The target is a SLAP domain-containing protein from Fictibacillus: MQRLMFEQKWDQTISEQDRALITNLFEQSKHEEGAPVKFTFVRSALNHKGDLLVMCLLHHFGGETLTFSEQELTYYEKGSAVAQSVFTITHTALPPHTSMPWTFIFPKQTVMKQPTLAHGELRL

The starting design is a 75-residue minibinder: NAQELIDEFKKALKKAIDENLMETAVDHGPFSFYMEGLIDAIRAIGNLTEEEEKEFDEAIKAYDEFLAKYPPPNQ

A model of the two together, with the target as the first chain:
Amino acid sequence: MQRLMFEQKWDQTISEQDRALITNLFEQSKHEEGAPVKFTFVRSALNHKGDLLVMCLLHHFGGETLTFSEQELTYYEKGSAVAQSVFTITHTALPPHTSMPWTFIFPKQTVMKQPTLAHGELRL
Amino acid sequence: NAQELIDEFKKALKKAIDENLMETAVDHGPFSFYMEGLIDAIRAIGNLTEEEEKEFDEAIKAYDEFLAKYPPPNQ
Repeated sequence: MQRLMFEQKWDQTISEQDRALITNLFEQSKHEEGAPVKFTFVRSALNHKGDLLVMCLLHHFGGETLTFSEQELTYYEKGSAVAQSVFTITHTALPPHTSMPWTFIFPKQTVMKQPTLAHGELRL
Repeated sequence: NAQELIDEFKKALKKAIDENLMETAVDHGPFSFYMEGLIDAIRAIGNLTEEEEKEFDEAIKAYDEFLAKYPPPNQ
């Protein structure tokens, strides 16, 4: 029932290796219901300006189209809040029961602790 | 070597600009991870010639200008 969707620009630019990784993570996590929206961590990095990039699978388990707008997210590492910001995904709504890979960019100013860039977690 | 990675960085940026790969400011996707990976690799090599340093600085400036057109909406 849950489907994996790639946004158009993602679909055009993603490597075959990352596509395989994301597809595998989707198959492992597509049944992790318990909340209408959940995230599966893929990877994180700091860009050359110090912003924190967090790539994840965004899981929409609900039965209605999801517009991700003005949503506060907190990024955690080992149970500690590392960064927090507000996000809108424009021009892309998630159909019911749909998961989509996405990168959330936390501006440097919203990063509260030095990230380890190991495993992390995004929460609403 | 550093020059090859600088050339690849410039090529990837030109392609992104020509193809308008970033229509929204919400997600820079695999492009951002790729470009930042190239920057990290070039810096890890080090010992750039004066000419390579100048070329790389100009390319990063062009990259920053491209990104500024598409800032994340939650700024």

The site spans the target's helical residues K9, W10 and T13, a strand surface including L53, M55, W102, T103 and I105, and loops carrying H48 and H91. All structures and binding effects here are computed, not measured. Each variant makes substitutions in the current lead, the best binder so far.

What happens to binding with E to W at position 19, V to N at 26, Y to Q at 63 and D to W at 64? It is predicted to suffer greatly. Originally, binder V26 rests against target W102, while binder Y63 and D64 hold target H48. Disturbing both patches may be too much, but the variant has no reliable pose to inspect.

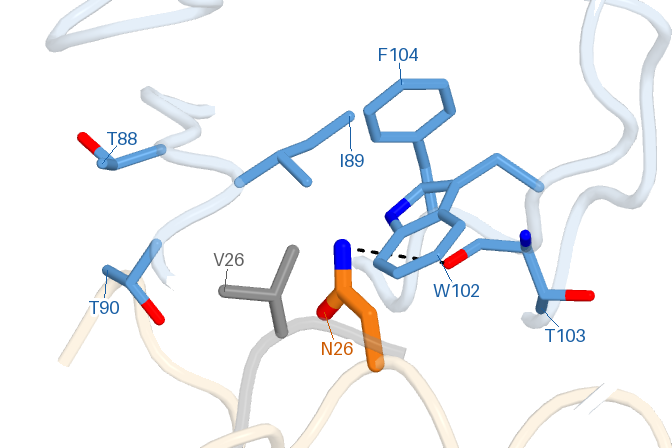
V to N at position 26 near target T90 and W102, with the old side chain gray, the new orange and target residues blue. Dashes in these pictures mark polar contacts in a single prediction; only those that persist from model to model count as bonds in the text.

Would V to G at position 26 with G to K at 29 be preferred over the current lead? No, the lead is predicted to bind far better. Glycine removes the side chain that meets target W102, and lysine may crowd target W10 and T103. Both reasons are inferences, since the variant cannot be placed with confidence.

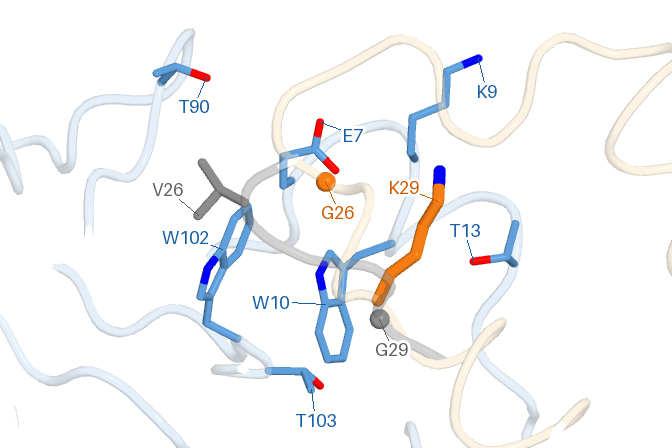
G to K at position 29 and V to G at 26, near target W10, W102 and T103.

What should we expect from D to H at position 27? It is expected to enhance binding, and becomes the current lead. The aspartate only grazes target W10, whereas histidine lies against target I105, whose nonpolar side chain plausibly prefers a ring to a carboxylate. Binder H28 gives up its own contact with that isoleucine, and binder E23 gains a hydrogen bond to target H91.

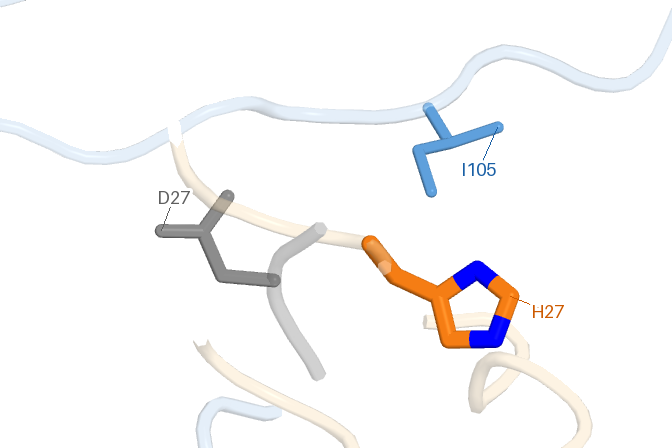
D to H at position 27 beside target I105, with the old binder laid onto the new pose.

How does binding respond to T to M at position 24, P to I at 30, Y to L at 63 and P to Y at 73? The prediction is strongly unfavourable. Methionine loses threonine's hydrogen bond to target E7, isoleucine trades target I14 for T13, and leucine scarcely reaches target H48. The new tyrosine bonds to target D51 and meets I105 and P107, apparently without compensating.

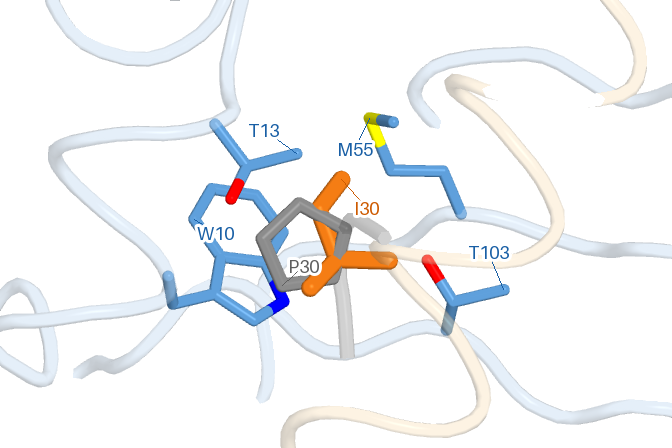
P to I at position 30 near target W10 and T13, with the old binder laid onto the new pose.

Does a variant with F to Y at position 33, E to L at 36, I to H at 60 and P to L at 73 beat the current lead? No, its predicted binding is far worse, and no dependable pose emerges. In the lead, binder F33 nestles against target A45, L53 and M55, and binder E36 hydrogen-bonds to target H48. A hydroxyl may suit that greasy patch poorly, and leucine's side chain cannot hydrogen-bond.

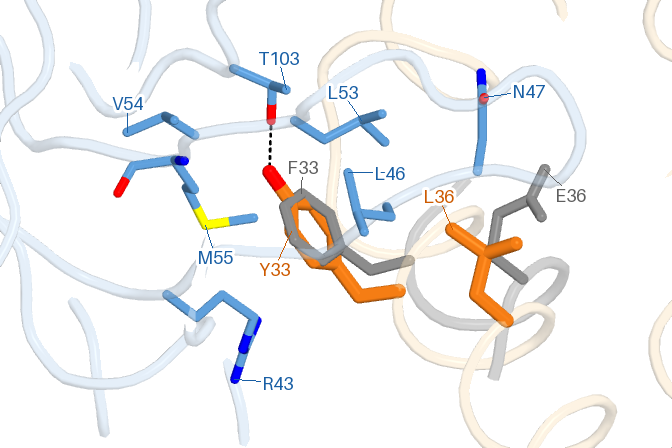
F to Y at position 33 and E to L at 36, near target N47, L53 and M55.

What is the expected effect of E to T at position 23, H to M at 28, S to L at 32 and Y to T at 63? Predicted binding diminishes. The pose shifts, and although leucine reaches target I105, position 23 loses its hydrogen bond to target H91, position 28 its bonds to target W10 and T103, and position 63 its contact with target H48.

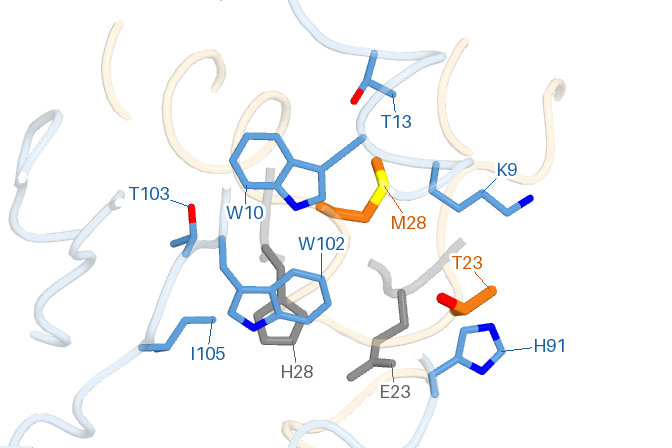
H to M at position 28 and E to T at 23, near target W10, H91 and T103.

How would you characterise E to G at position 23, G to L at 29, F to Y at 33 and N to D at 74? Together they are predicted to be very unfavourable. Glycine gives up the bond to target H91 and may loosen its helix. Tyrosine keeps much of phenylalanine's packing but loses target S44 and T103. Positions 29 and 74 remain marginal contacts.

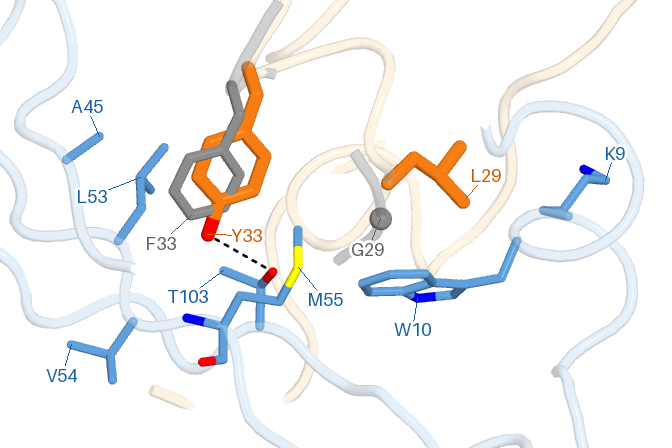
F to Y at position 33 and G to L at 29, near target W10, L53 and M55.

Would you choose H to N at position 28, E to H at 36, I to K at 39 and N to M at 74 over the current lead? No, the lead is modelled to bind far better. The variant has no trustworthy pose, perhaps because it disturbs two anchors at once: binder H28 on target W102 and T103, and binder E36 and I39 on target H48.

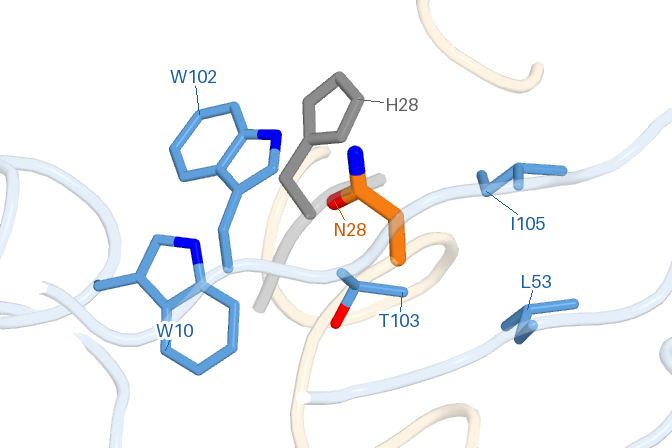
H to N at position 28, near target W10, W102 and T103.

What do you expect of N to M at position 1 with M to P at 22? Predicted binding improves, and both substitutions join the current lead. Position 1 has no lasting target contact, and position 22 leans on target K9 before and after, so the contacts do not explain the gain. Proline may stiffen the loop.

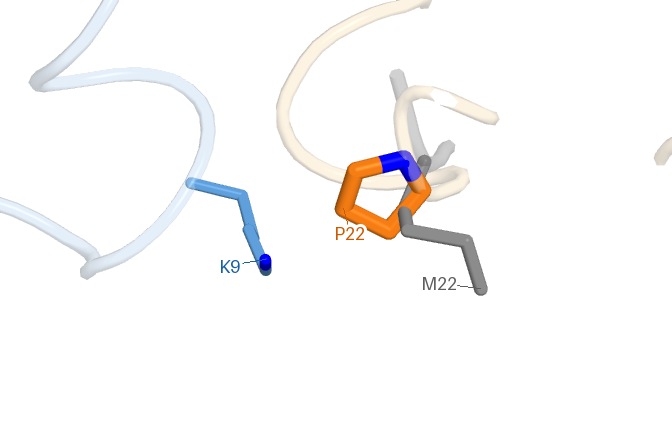
M to P at position 22, beside target K9.

What does E to W at position 23 do to binding? The prediction is about neutral, so the lead stays. Glutamate both touches and hydrogen-bonds to target H91, while tryptophan only touches it. Its broad ring may offset that loss and the loss of neighbouring bonds to target E7 and W102.

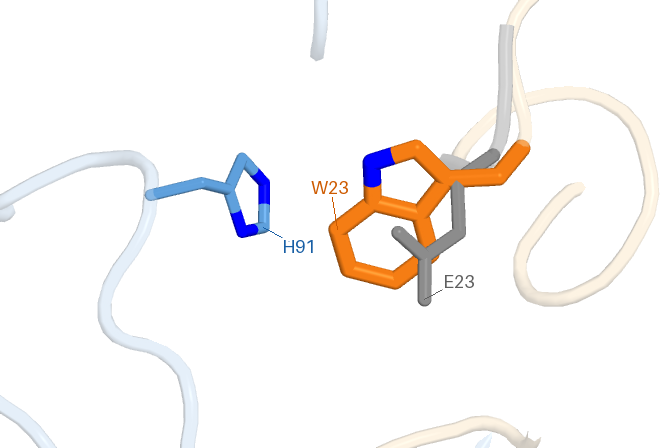
E to W at position 23, beside target H91.

Is a variant with L to A at position 21, F to S at 33, I to V at 39 and R to K at 43 preferable? No, it is predicted to bind far worse, and its placement is uncertain. In the lead, binder L21 meets target T13, binder F33 covers the strand surface, and binder I39 meets target H48. Shrinking them all probably strips away nonpolar packing.

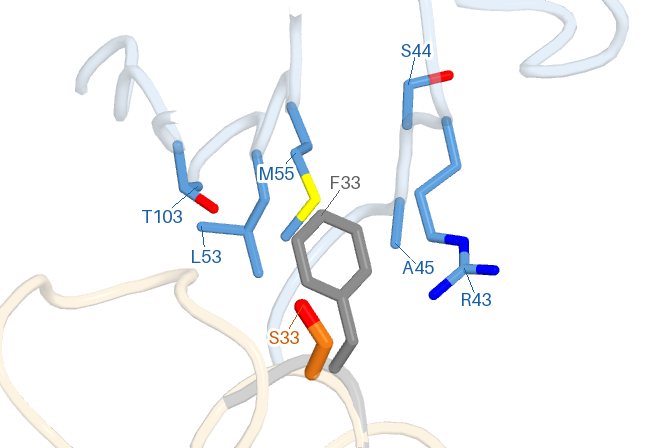
F to S at position 33 near target A45, L53 and M55, with the variant laid onto the earlier pose.

In brief, what should follow from A to G at position 12, T to A at 24, E to K at 53 and Y to L at 70? Binding is expected to strengthen, and all four are carried forward. Only position 24 steadily touches the target: threonine's contacts with target E7, H91 and W102 give way to alanine against target K9. Binder P22 also gains target Q12. The smaller residue may let this segment settle, though its contribution is not isolated.

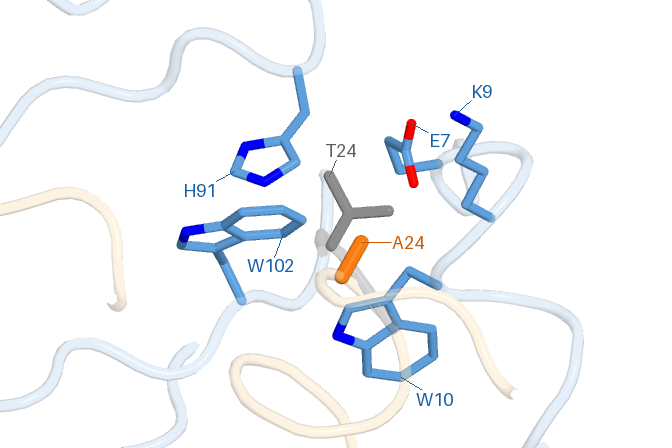
T to A at position 24, near target E7, K9, H91 and W102.

How does binding fare with P to F at position 22 and H to S at 28? It suffers badly in the prediction. Phenylalanine loses proline's contacts with target K9 and Q12. Serine keeps backbone hydrogen bonds to target W10 and T103 but loses histidine's hold on target W102, suggesting that the ring matters as well as the backbone.

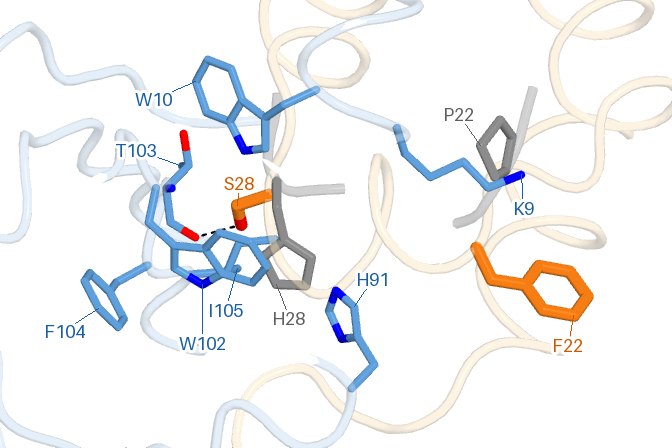
H to S at position 28 and P to F at 22, near target K9, W102 and T103.

Would A to Y at position 24, A to L at 25, H to Y at 27 and H to M at 28 engage the target better? No, computed binding strongly favours the current lead. The larger residues add contacts, with binder Y24 reaching target E7, H91 and W102. Yet methionine lacks histidine's side-chain hydrogen bonds, and binder positions 21 to 23 lose interactions with target T13, Q12 and H91. Added bulk may displace its neighbours.

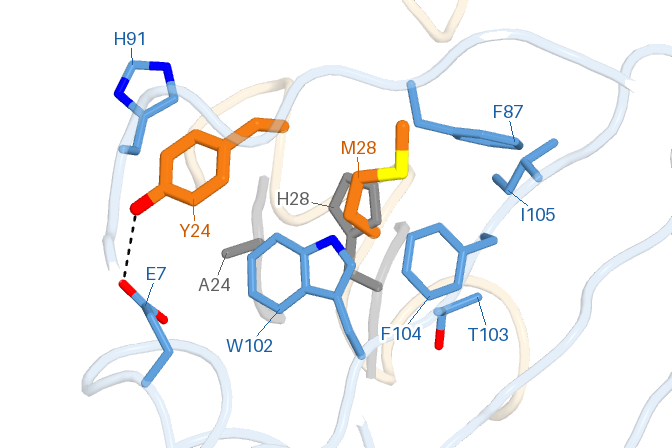
H to M at position 28 and A to Y at 24, near target E7, H91 and W102.

What is your forecast for A to S at position 25 with R to H at 43? Binding is expected to diminish. Neither position makes more than glancing contact before or after, so the cause may be indirect: binder P22 and A24 slip from target Q12 and K9, respectively, and binder H28 loses its backbone bond to target W10.

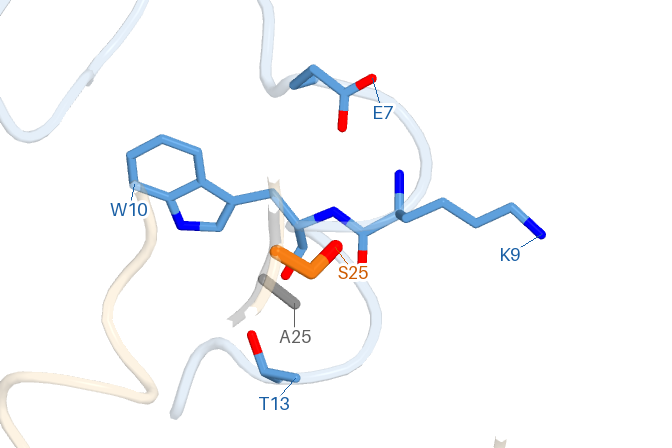
A to S at position 25, near target K9, W10 and T13.

What effect does D to Q at position 64 have? Predicted binding suffers. Aspartate hydrogen-bonds to target H48 and forms a salt bridge with target K49, while the longer, neutral glutamine merely brushes that histidine. As the only substitution, it points to the value of a short, negatively charged side chain here.

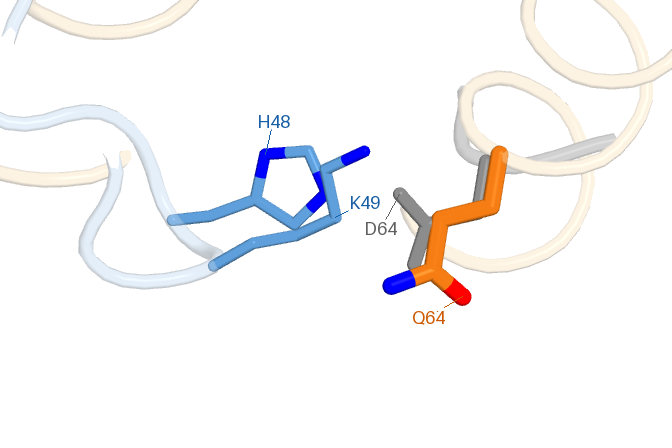
D to Q at position 64, beside target H48 and K49.

Should A to Q at position 25 with E to R at 36 replace the current lead? No, the lead is predicted to bind far better. Glutamine gains a hydrogen bond to target T13, and arginine finds the backbone of target L46, but glutamate's bonds to target H48 disappear. A positive charge may also be unwelcome near target K49.

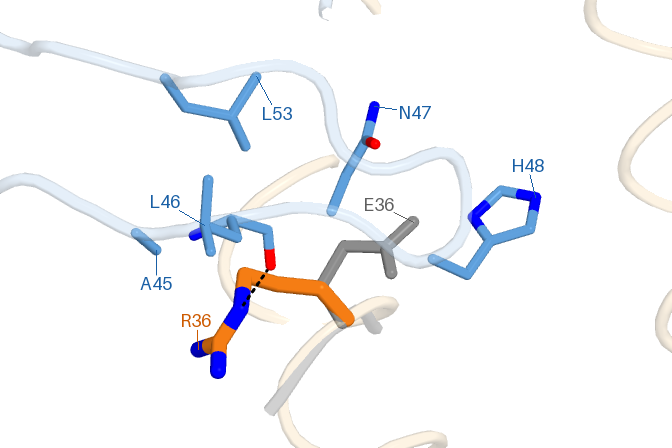
E to R at position 36, near target L46, N47 and H48.

The best design overall, predicted to bind far better than the start, carries N to M at position 1, A to G at 12, M to P at 22, T to A at 24, D to H at 27, E to K at 53 and Y to L at 70: MAQELIDEFKKGLKKAIDENLPEAAVHHGPFSFYMEGLIDAIRAIGNLTEEEKKEFDEAIKAYDEFLAKLPPPNQ

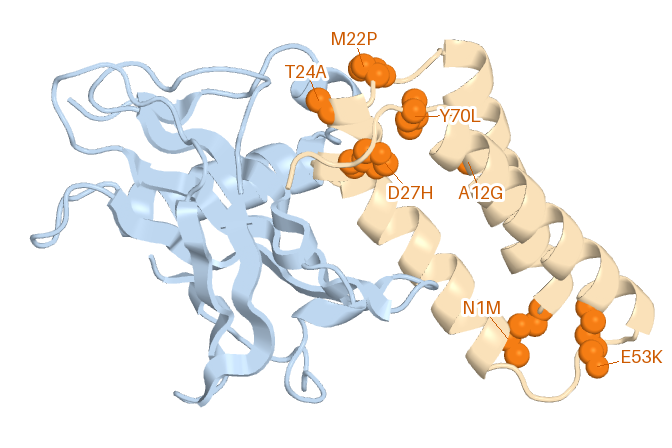
The final complex, with the target pale blue, the binder pale orange and side chains that differ from the start as orange spheres.

What, then, does this target want? On its strand surface, the predictions favour phenylalanine at binder position 33 and, at 28, a histidine that both packs and hydrogen-bonds. Around target H48 and K49, they favour acids at binder positions 36 and 64, supported by packing from I39 and Y63. Near the target's helical residues, they favour binder L21 and compact P22, A24 and P30. Histidine is preferred to aspartate at position 27, while 23 tolerates tryptophan.

Much of this evidence comes from combined substitutions, so it is suggestive for any one position. Still, the predictions argue against replacing binder H28 or F33, removing either acid, or adding bulk at positions 24 and 25, where new contacts come at the expense of existing ones.